# Mutating a nanobody against uroporphyrin-III C-methyltransferase

The target was a bacterial uroporphyrin-III C-methyltransferase.

Target sequence: MPIKTRRAYDPPTPDDGCRVLVDRLWPRGLKRETAGVDHWLRELAPSNELRQWFAHDPARWGEFRRRYADELQSPAAGTALAELRGLITAHPVVTLLYAARDTTCNNAEALRLWLEMEAGPGGT

Starting nanobody, numbered sequentially rather than by an antibody scheme: QLQLVESGGGLVQAGGSLRLSCTASGSIGDSGWFRQGPGKEREFVAVITYRRGRAYYVDSVKGRFTISRDNAKNTLYLQMNSLKSEDTAVYYCAARDLRDPRYAYWGKGTRVTVSS

Computed backbone of the complex, before any changes:
């Protein structure tokens, strides 16, 4: 699939394509020169309130995804979402980067799943 | 391989209009327009999704530009109204192959010059 997720702390690979950070804050300890981040779209990150409520609790994953989808459709995310849609159209692969330790229940995975549900047959 | 050819560029005075066309050699999926001004990086202008037909625009062109698609003609359009000097750029079409959406293809571009 053309949309991947990876931890920002993992070394970049050639297969990552266009690398897009979707956290609100720059990952602690990650040097910009070596991070391989092509775009930082911080407005796509979940609100602080939602992130704190979720606290990476797997029991809250389903509700987190629903509330995050609502935030992605708000005006506050609109410019960054349009930019991400452009990148997905222009690049063979887009990799969403995140700092969280949980590789299955994180904001980048929620965003990827949401984007794939919006894509049509033959889309990304 | 999917081939994309842009047309419709030219010289136009500020406040004027142009319509760009991008004709594909086959069916296109998600597709859009990008531009590169003199000495600048290529920037996103507009995209339209295949499944839902939703259009997304960079803020600087909202209300002035309209992206559209004619699937029967494999053609993508960009209607550009109220043109400004900062819209001067080479405009590129990009699209995914509907039959194999893993790949994105680009046209060679069409030049738009907006004079004051």

Every structure and outcome here is a computed view of the interface, not a laboratory measurement.

## R51L

R51L, in the binder's CDR2 loop, was predicted to weaken binding relative to the starting design, which remained the template (the best design so far). Leucine replaced a long, positive side chain with a shorter hydrophobic one. Neither design could be placed reliably on the target, so no contact explained the loss.

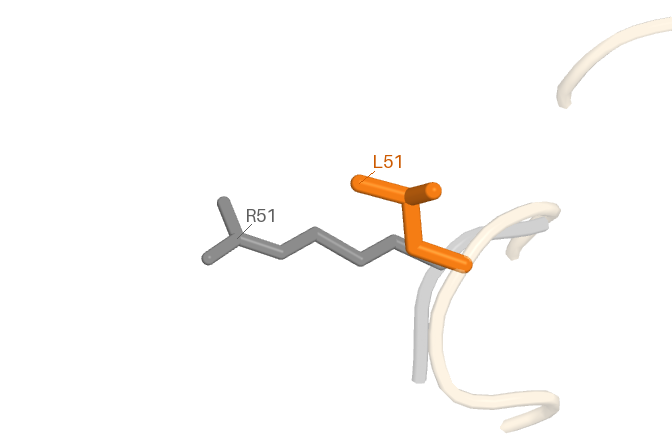
R51L with the old binder laid onto the new pose and no target residue near enough to draw; close-ups show old side chains in gray, new ones in orange and target residues in blue. Only one of the repeated predictions is pictured each time, with dashes for its possible hydrogen bonds; the text goes by what most predictions agree on, which may be fewer bonds.

## R96P and R102Y

The CDR3 pair R96P and R102Y was computed to be unfavorable. It removed two positive charges, and proline also restricts the backbone. The binding mode was uncertain before and after, and the two effects could not be separated.

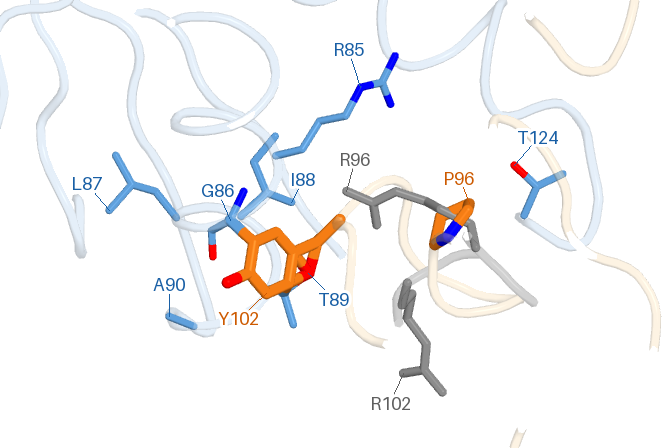
R96P and R102Y, with the old binder overlaid on the new pose, beside target residues Arg85 to Ala90 and Thr124.

## V47L and R96N

The mutant carrying V47L and R96N was expected to be a weaker binder. It enlarged a hydrophobic residue just before CDR2 and put a short, neutral amide near the start of CDR3. Without a dependable complex, neither mutation could be singled out.

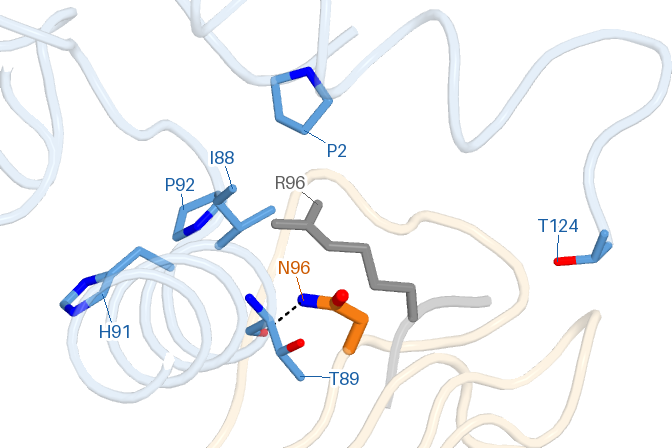
R96N with target residues Pro2, Ile88, Thr89, His91, Pro92 and Thr124.

## R51F and A104H

Together, R51F and A104H were predicted to be harmful. Each introduced an aromatic ring, one in CDR2 and one in CDR3. Rings need room and a matching surface, but the nanobody's placement was too uncertain to tell whether they found either.

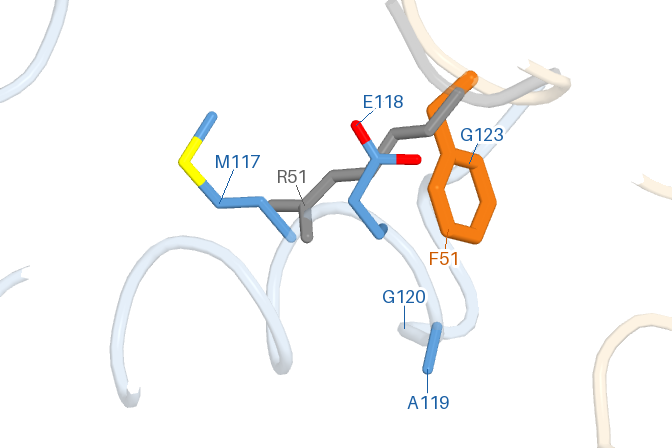
R51F near target residues Met117 to Gly120 and Gly123, with the old binder superimposed on the new pose.

## R96K

R96K alone was predicted to weaken binding. Lysine kept the positive charge but traded arginine's flat guanidinium group for a compact amine. Charge alone therefore seemed insufficient on this template, although there were no trustworthy contacts to support that inference.

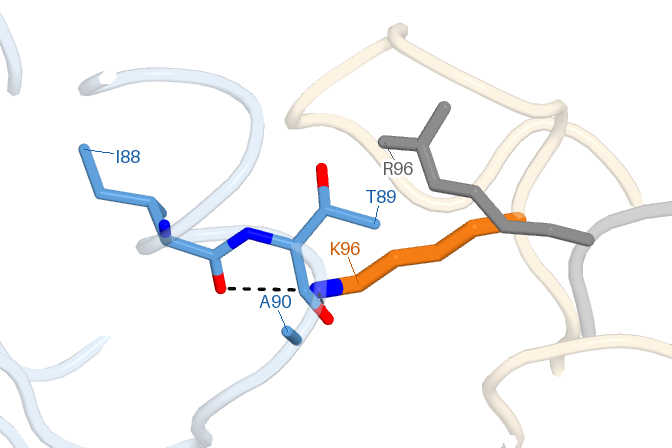
R96K beside target Ile88, Thr89 and Ala90, with the old binder laid onto the new pose.

## Y56R and R96Q

Combining Y56R with R96Q was computed to be unfavorable. The pair removed an aromatic ring just after CDR2 and, in effect, moved a positive charge there from CDR3. The complex remained unresolved, leaving the cause open.

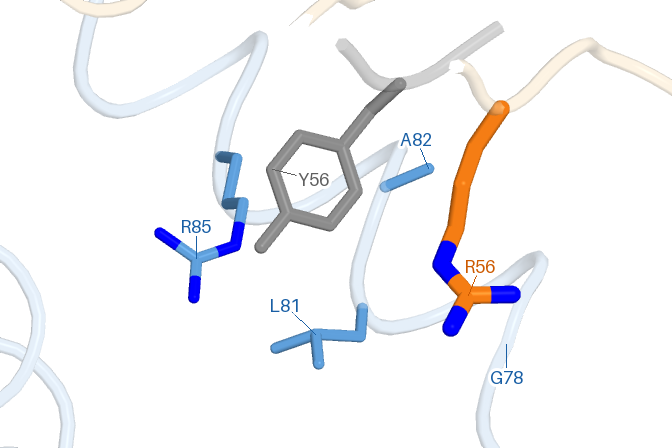
Y56R with target residues Gly78, Leu81, Ala82 and Arg85.

## V47S

A weaker binder was expected from V47S. Serine is smaller and more polar than valine, so lost hydrophobic packing was a plausible reason. No reliable pose was available to check it.

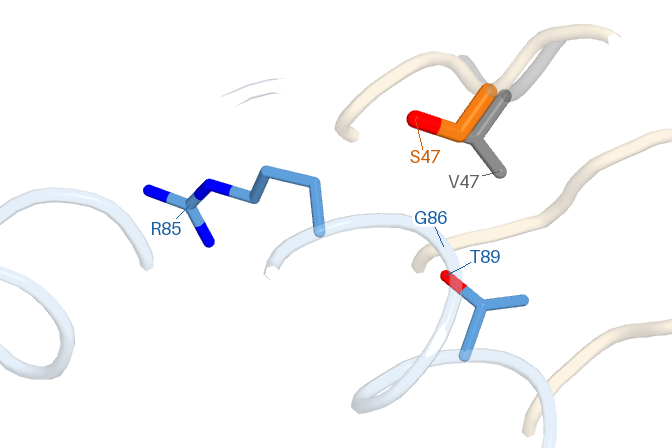
V47S with target residues Arg85, Gly86 and Thr89.

## R52G and R96F

R52G with R96F was predicted to be harmful. Glycine removed a CDR2 side chain and allowed more backbone freedom, while phenylalanine made CDR3 more hydrophobic. Neither template nor mutant had a well-defined interface from which to explain the result.

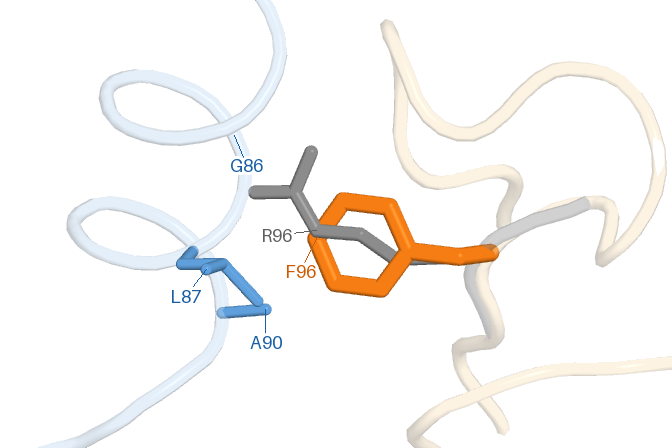
R96F near target Gly86, Leu87 and Ala90, with the old binder overlaid on the new pose.

## R96F and R102Y

Pairing R96F with R102Y was predicted to be harmless, but brought no gain and was not kept. Each mutation had already appeared in an unfavorable pair, which suggested that the partner mattered. The binding mode was still uncertain.

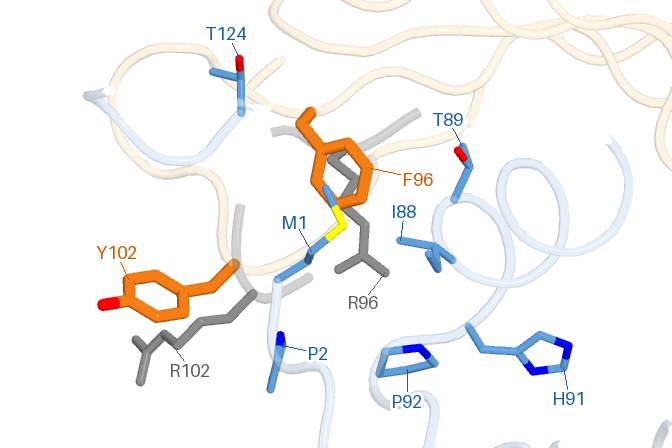
R96F and R102Y with target residues including Pro2, Ile88, Thr89, His91 and Pro92.

## G32A and R52F

G32A and R52F together were predicted to weaken binding. One added a methyl group at the edge of CDR1, and the other exchanged a CDR2 charge for a ring. With no credible placement on the target, the loss could not be traced to either.

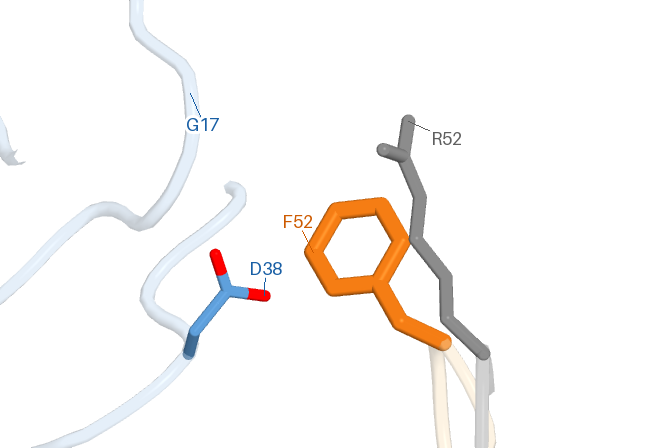
R52F near target Gly17 and Asp38, with the old binder superimposed on the new pose.

## D30T

The CDR1 mutation D30T was computed to be unfavorable. A neutral, branched side chain replaced a negative one and may have altered the loop's preferred shape. Neither design offered dependable contacts to compare.

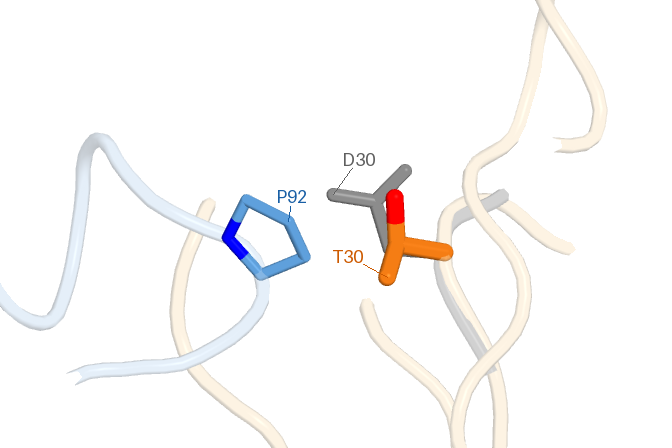
D30T beside target Pro92, with the old binder laid onto the new pose.

## R96L

The R96L mutant was expected to be a weaker binder. Leucine retained some hydrocarbon bulk but gave up the charge and all side-chain hydrogen bonding. The pose was again too uncertain to show which mattered.

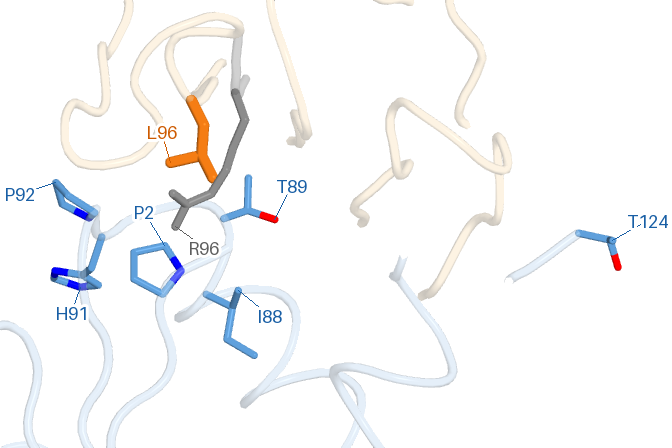
R96L among target residues Pro2, Ile88, Thr89, His91, Pro92 and Thr124.

## D97P

D97P, in CDR3, was predicted to leave binding about the same. The new proline had no consistent contact with the target, in keeping with a neutral result. The starting design remained the template.

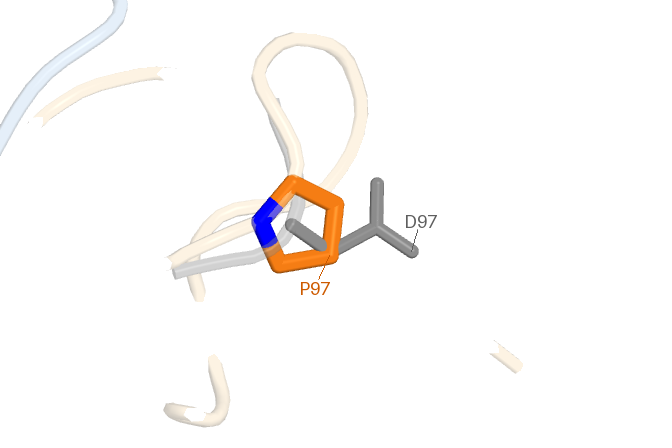
D97P, with no target residue close enough to be drawn.

## R51K and R52T

R51K with R52T was predicted to strengthen binding, and this mutant became the template. Unlike the starting design, it had an interpretable pose: binder Lys51 lay against target Ala119 and Gly120, while binder Thr52 just grazed target Glu118.

Two adjacent arginines may have been too bulky for this loop near the target's C-terminus, with the slimmer lysine and short threonine fitting more easily. Neither mutation was tried alone, so the gain belonged to the pair.

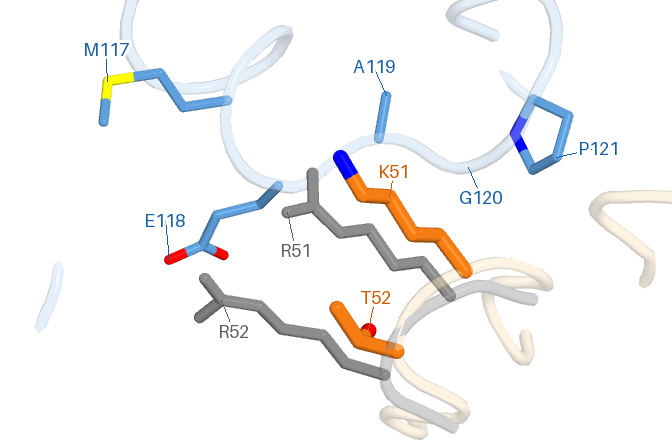
R51K and R52T with target residues Met117 to Pro121.

## R96K on the R51K/R52T template

On the new template, R96K was predicted to weaken binding greatly, and it was not kept. Binder Arg96 had hydrogen-bonded to the backbone of target Ile88, His91 and Pro92 and rested against Pro92. With lysine, the nanobody no longer had a reliable pose.

Those target residues lie where a helix runs into a loop, a place where backbone carbonyls are often free to accept hydrogen bonds. Arginine's spread of donors may have held them more securely in this sequence context.

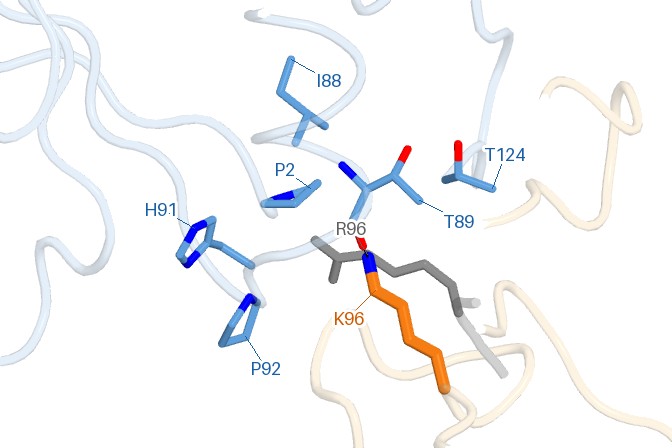
R96K with target residues Pro2, Ile88, Thr89, His91, Pro92 and Thr124.

## G32R

G32R was computed to be strongly unfavorable, leaving the template unchanged. Binder Gly32 had made only glancing contact with target Thr89, and the mutant could not be placed with confidence. A glycine that close to the target helix probably left too little room for arginine.

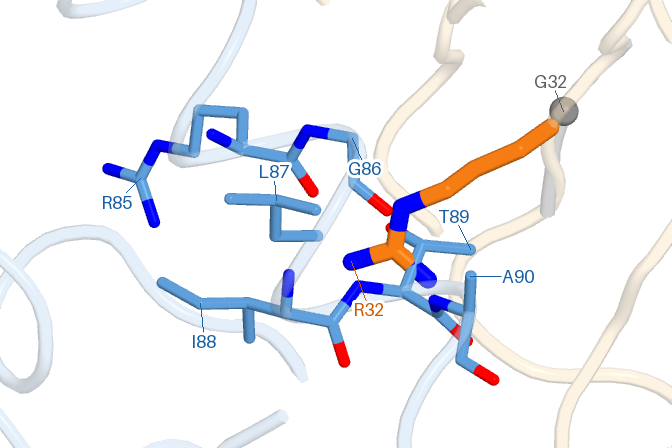
G32R beside target residues Arg85 to Ala90, with the mutant laid onto the template's pose.

## R96K and Y103K

The mutant combining R96K and Y103K was expected to be a far stronger binder and became the template. Binder Lys96 kept arginine's hydrogen bonds to the backbone of target Ile88, His91 and Pro92, while its packing shifted from Pro92 to Thr89. At binder position 103, neither tyrosine nor lysine touched the target consistently.

R96K alone had been very unfavorable on the same template, so Y103K made the difference when Lys96 was present. The contacts did not explain how, though an indirect effect on the shape of CDR3 was possible. Y103K was never tried with Arg96, so whether it needed Lys96 remained unknown.

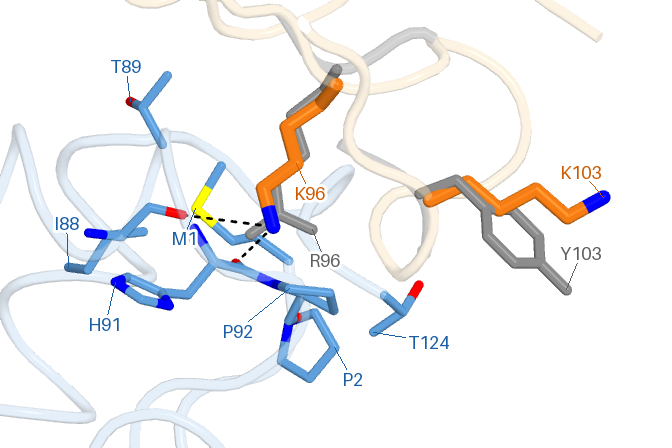
R96K and Y103K with target residues including Pro2, Ile88, Thr89, His91 and Pro92.

## A104V

A104V was predicted to be helpful and was carried forward. Binder Ala104 had only brushed target Thr89 and Ala90, whereas valine sat against Ala90, His91 and Pro92. Its branched hydrophobic side chain probably filled space at the helix end that alanine could not reach.

Elsewhere, binder Lys51 gained packing against target Glu118, and binder Lys96 lost its hydrogen bond to the backbone of target Pro92. The added packing apparently outweighed that loss.

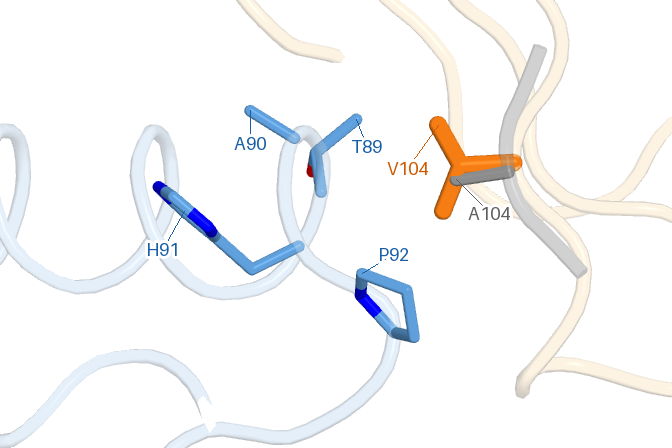
A104V with target residues Thr89, Ala90, His91 and Pro92.

## T52N

T52N was computed to be neutral, and the template kept threonine. Binder Thr52 by now packed against target Glu118, while asparagine instead formed a hydrogen bond to that residue's backbone. The exchange appeared roughly even, perhaps because a hydrogen bond to a loop must compete with water.

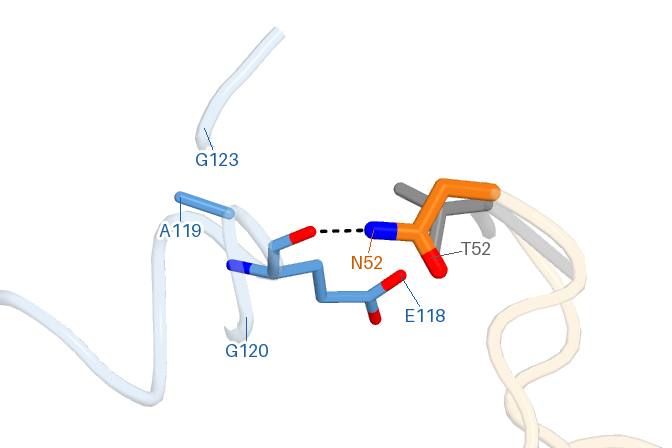
T52N with target residues Glu118, Ala119, Gly120 and Gly123.

## The best design and what the target wants

The best design carried R51K, R52T, R96K, Y103K and A104V. It was expected to be a far stronger binder than the starting nanobody, and its interface was predicted with confidence.

Final sequence: QLQLVESGGGLVQAGGSLRLSCTASGSIGDSGWFRQGPGKEREFVAVITYKTGRAYYVDSVKGRFTISRDNAKNTLYLQMNSLKSEDTAVYYCAAKDLRDPRKVYWGKGTRVTVSS

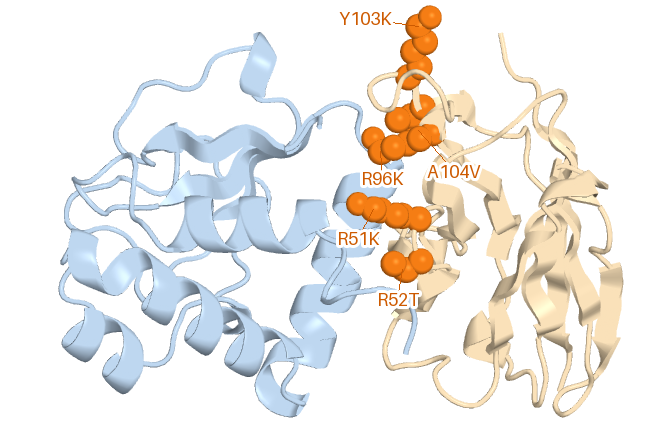
The whole final complex, with the target in pale blue, the binder in pale orange and side chains that differ from the start as orange spheres.

Much of the modelled interface came from unchanged binder residues covering a target helix. Phe34 lay against target Gly86 and Ala90, Phe44 against Ala82, Glu83 and Gly86, and Trp106 against Ala90. Binder Val47 met target Arg85, Gly86 and Thr89, while binder Tyr56 met Leu81, Ala82 and Arg85. The helix's glycine and alanines probably let these larger side chains approach closely. Binder Asp59 added a hydrogen bond to target Thr79, and binder Pro101 rested on target Pro2.

The predictions favored keeping that aromatic and hydrophobic face, although most of it was never varied. At the helix end, they favored a long, positive hydrogen-bond donor at binder position 96 to meet the target backbone, with lysine succeeding only alongside Lys103. Nearby, they preferred valine to alanine at 104, packed over target Ala90 to Pro92. Against the target loop around Glu118, the binder pair Lys51 and Thr52 was preferred to two arginines, and asparagine served about as well at 52.

The predictions argued against a bulky arginine at binder position 32, serine at 47, threonine at 30, leucine at 51 or 96, and R96K without Y103K. Several of those warnings came from designs with uncertain poses, so their structural causes remained unknown.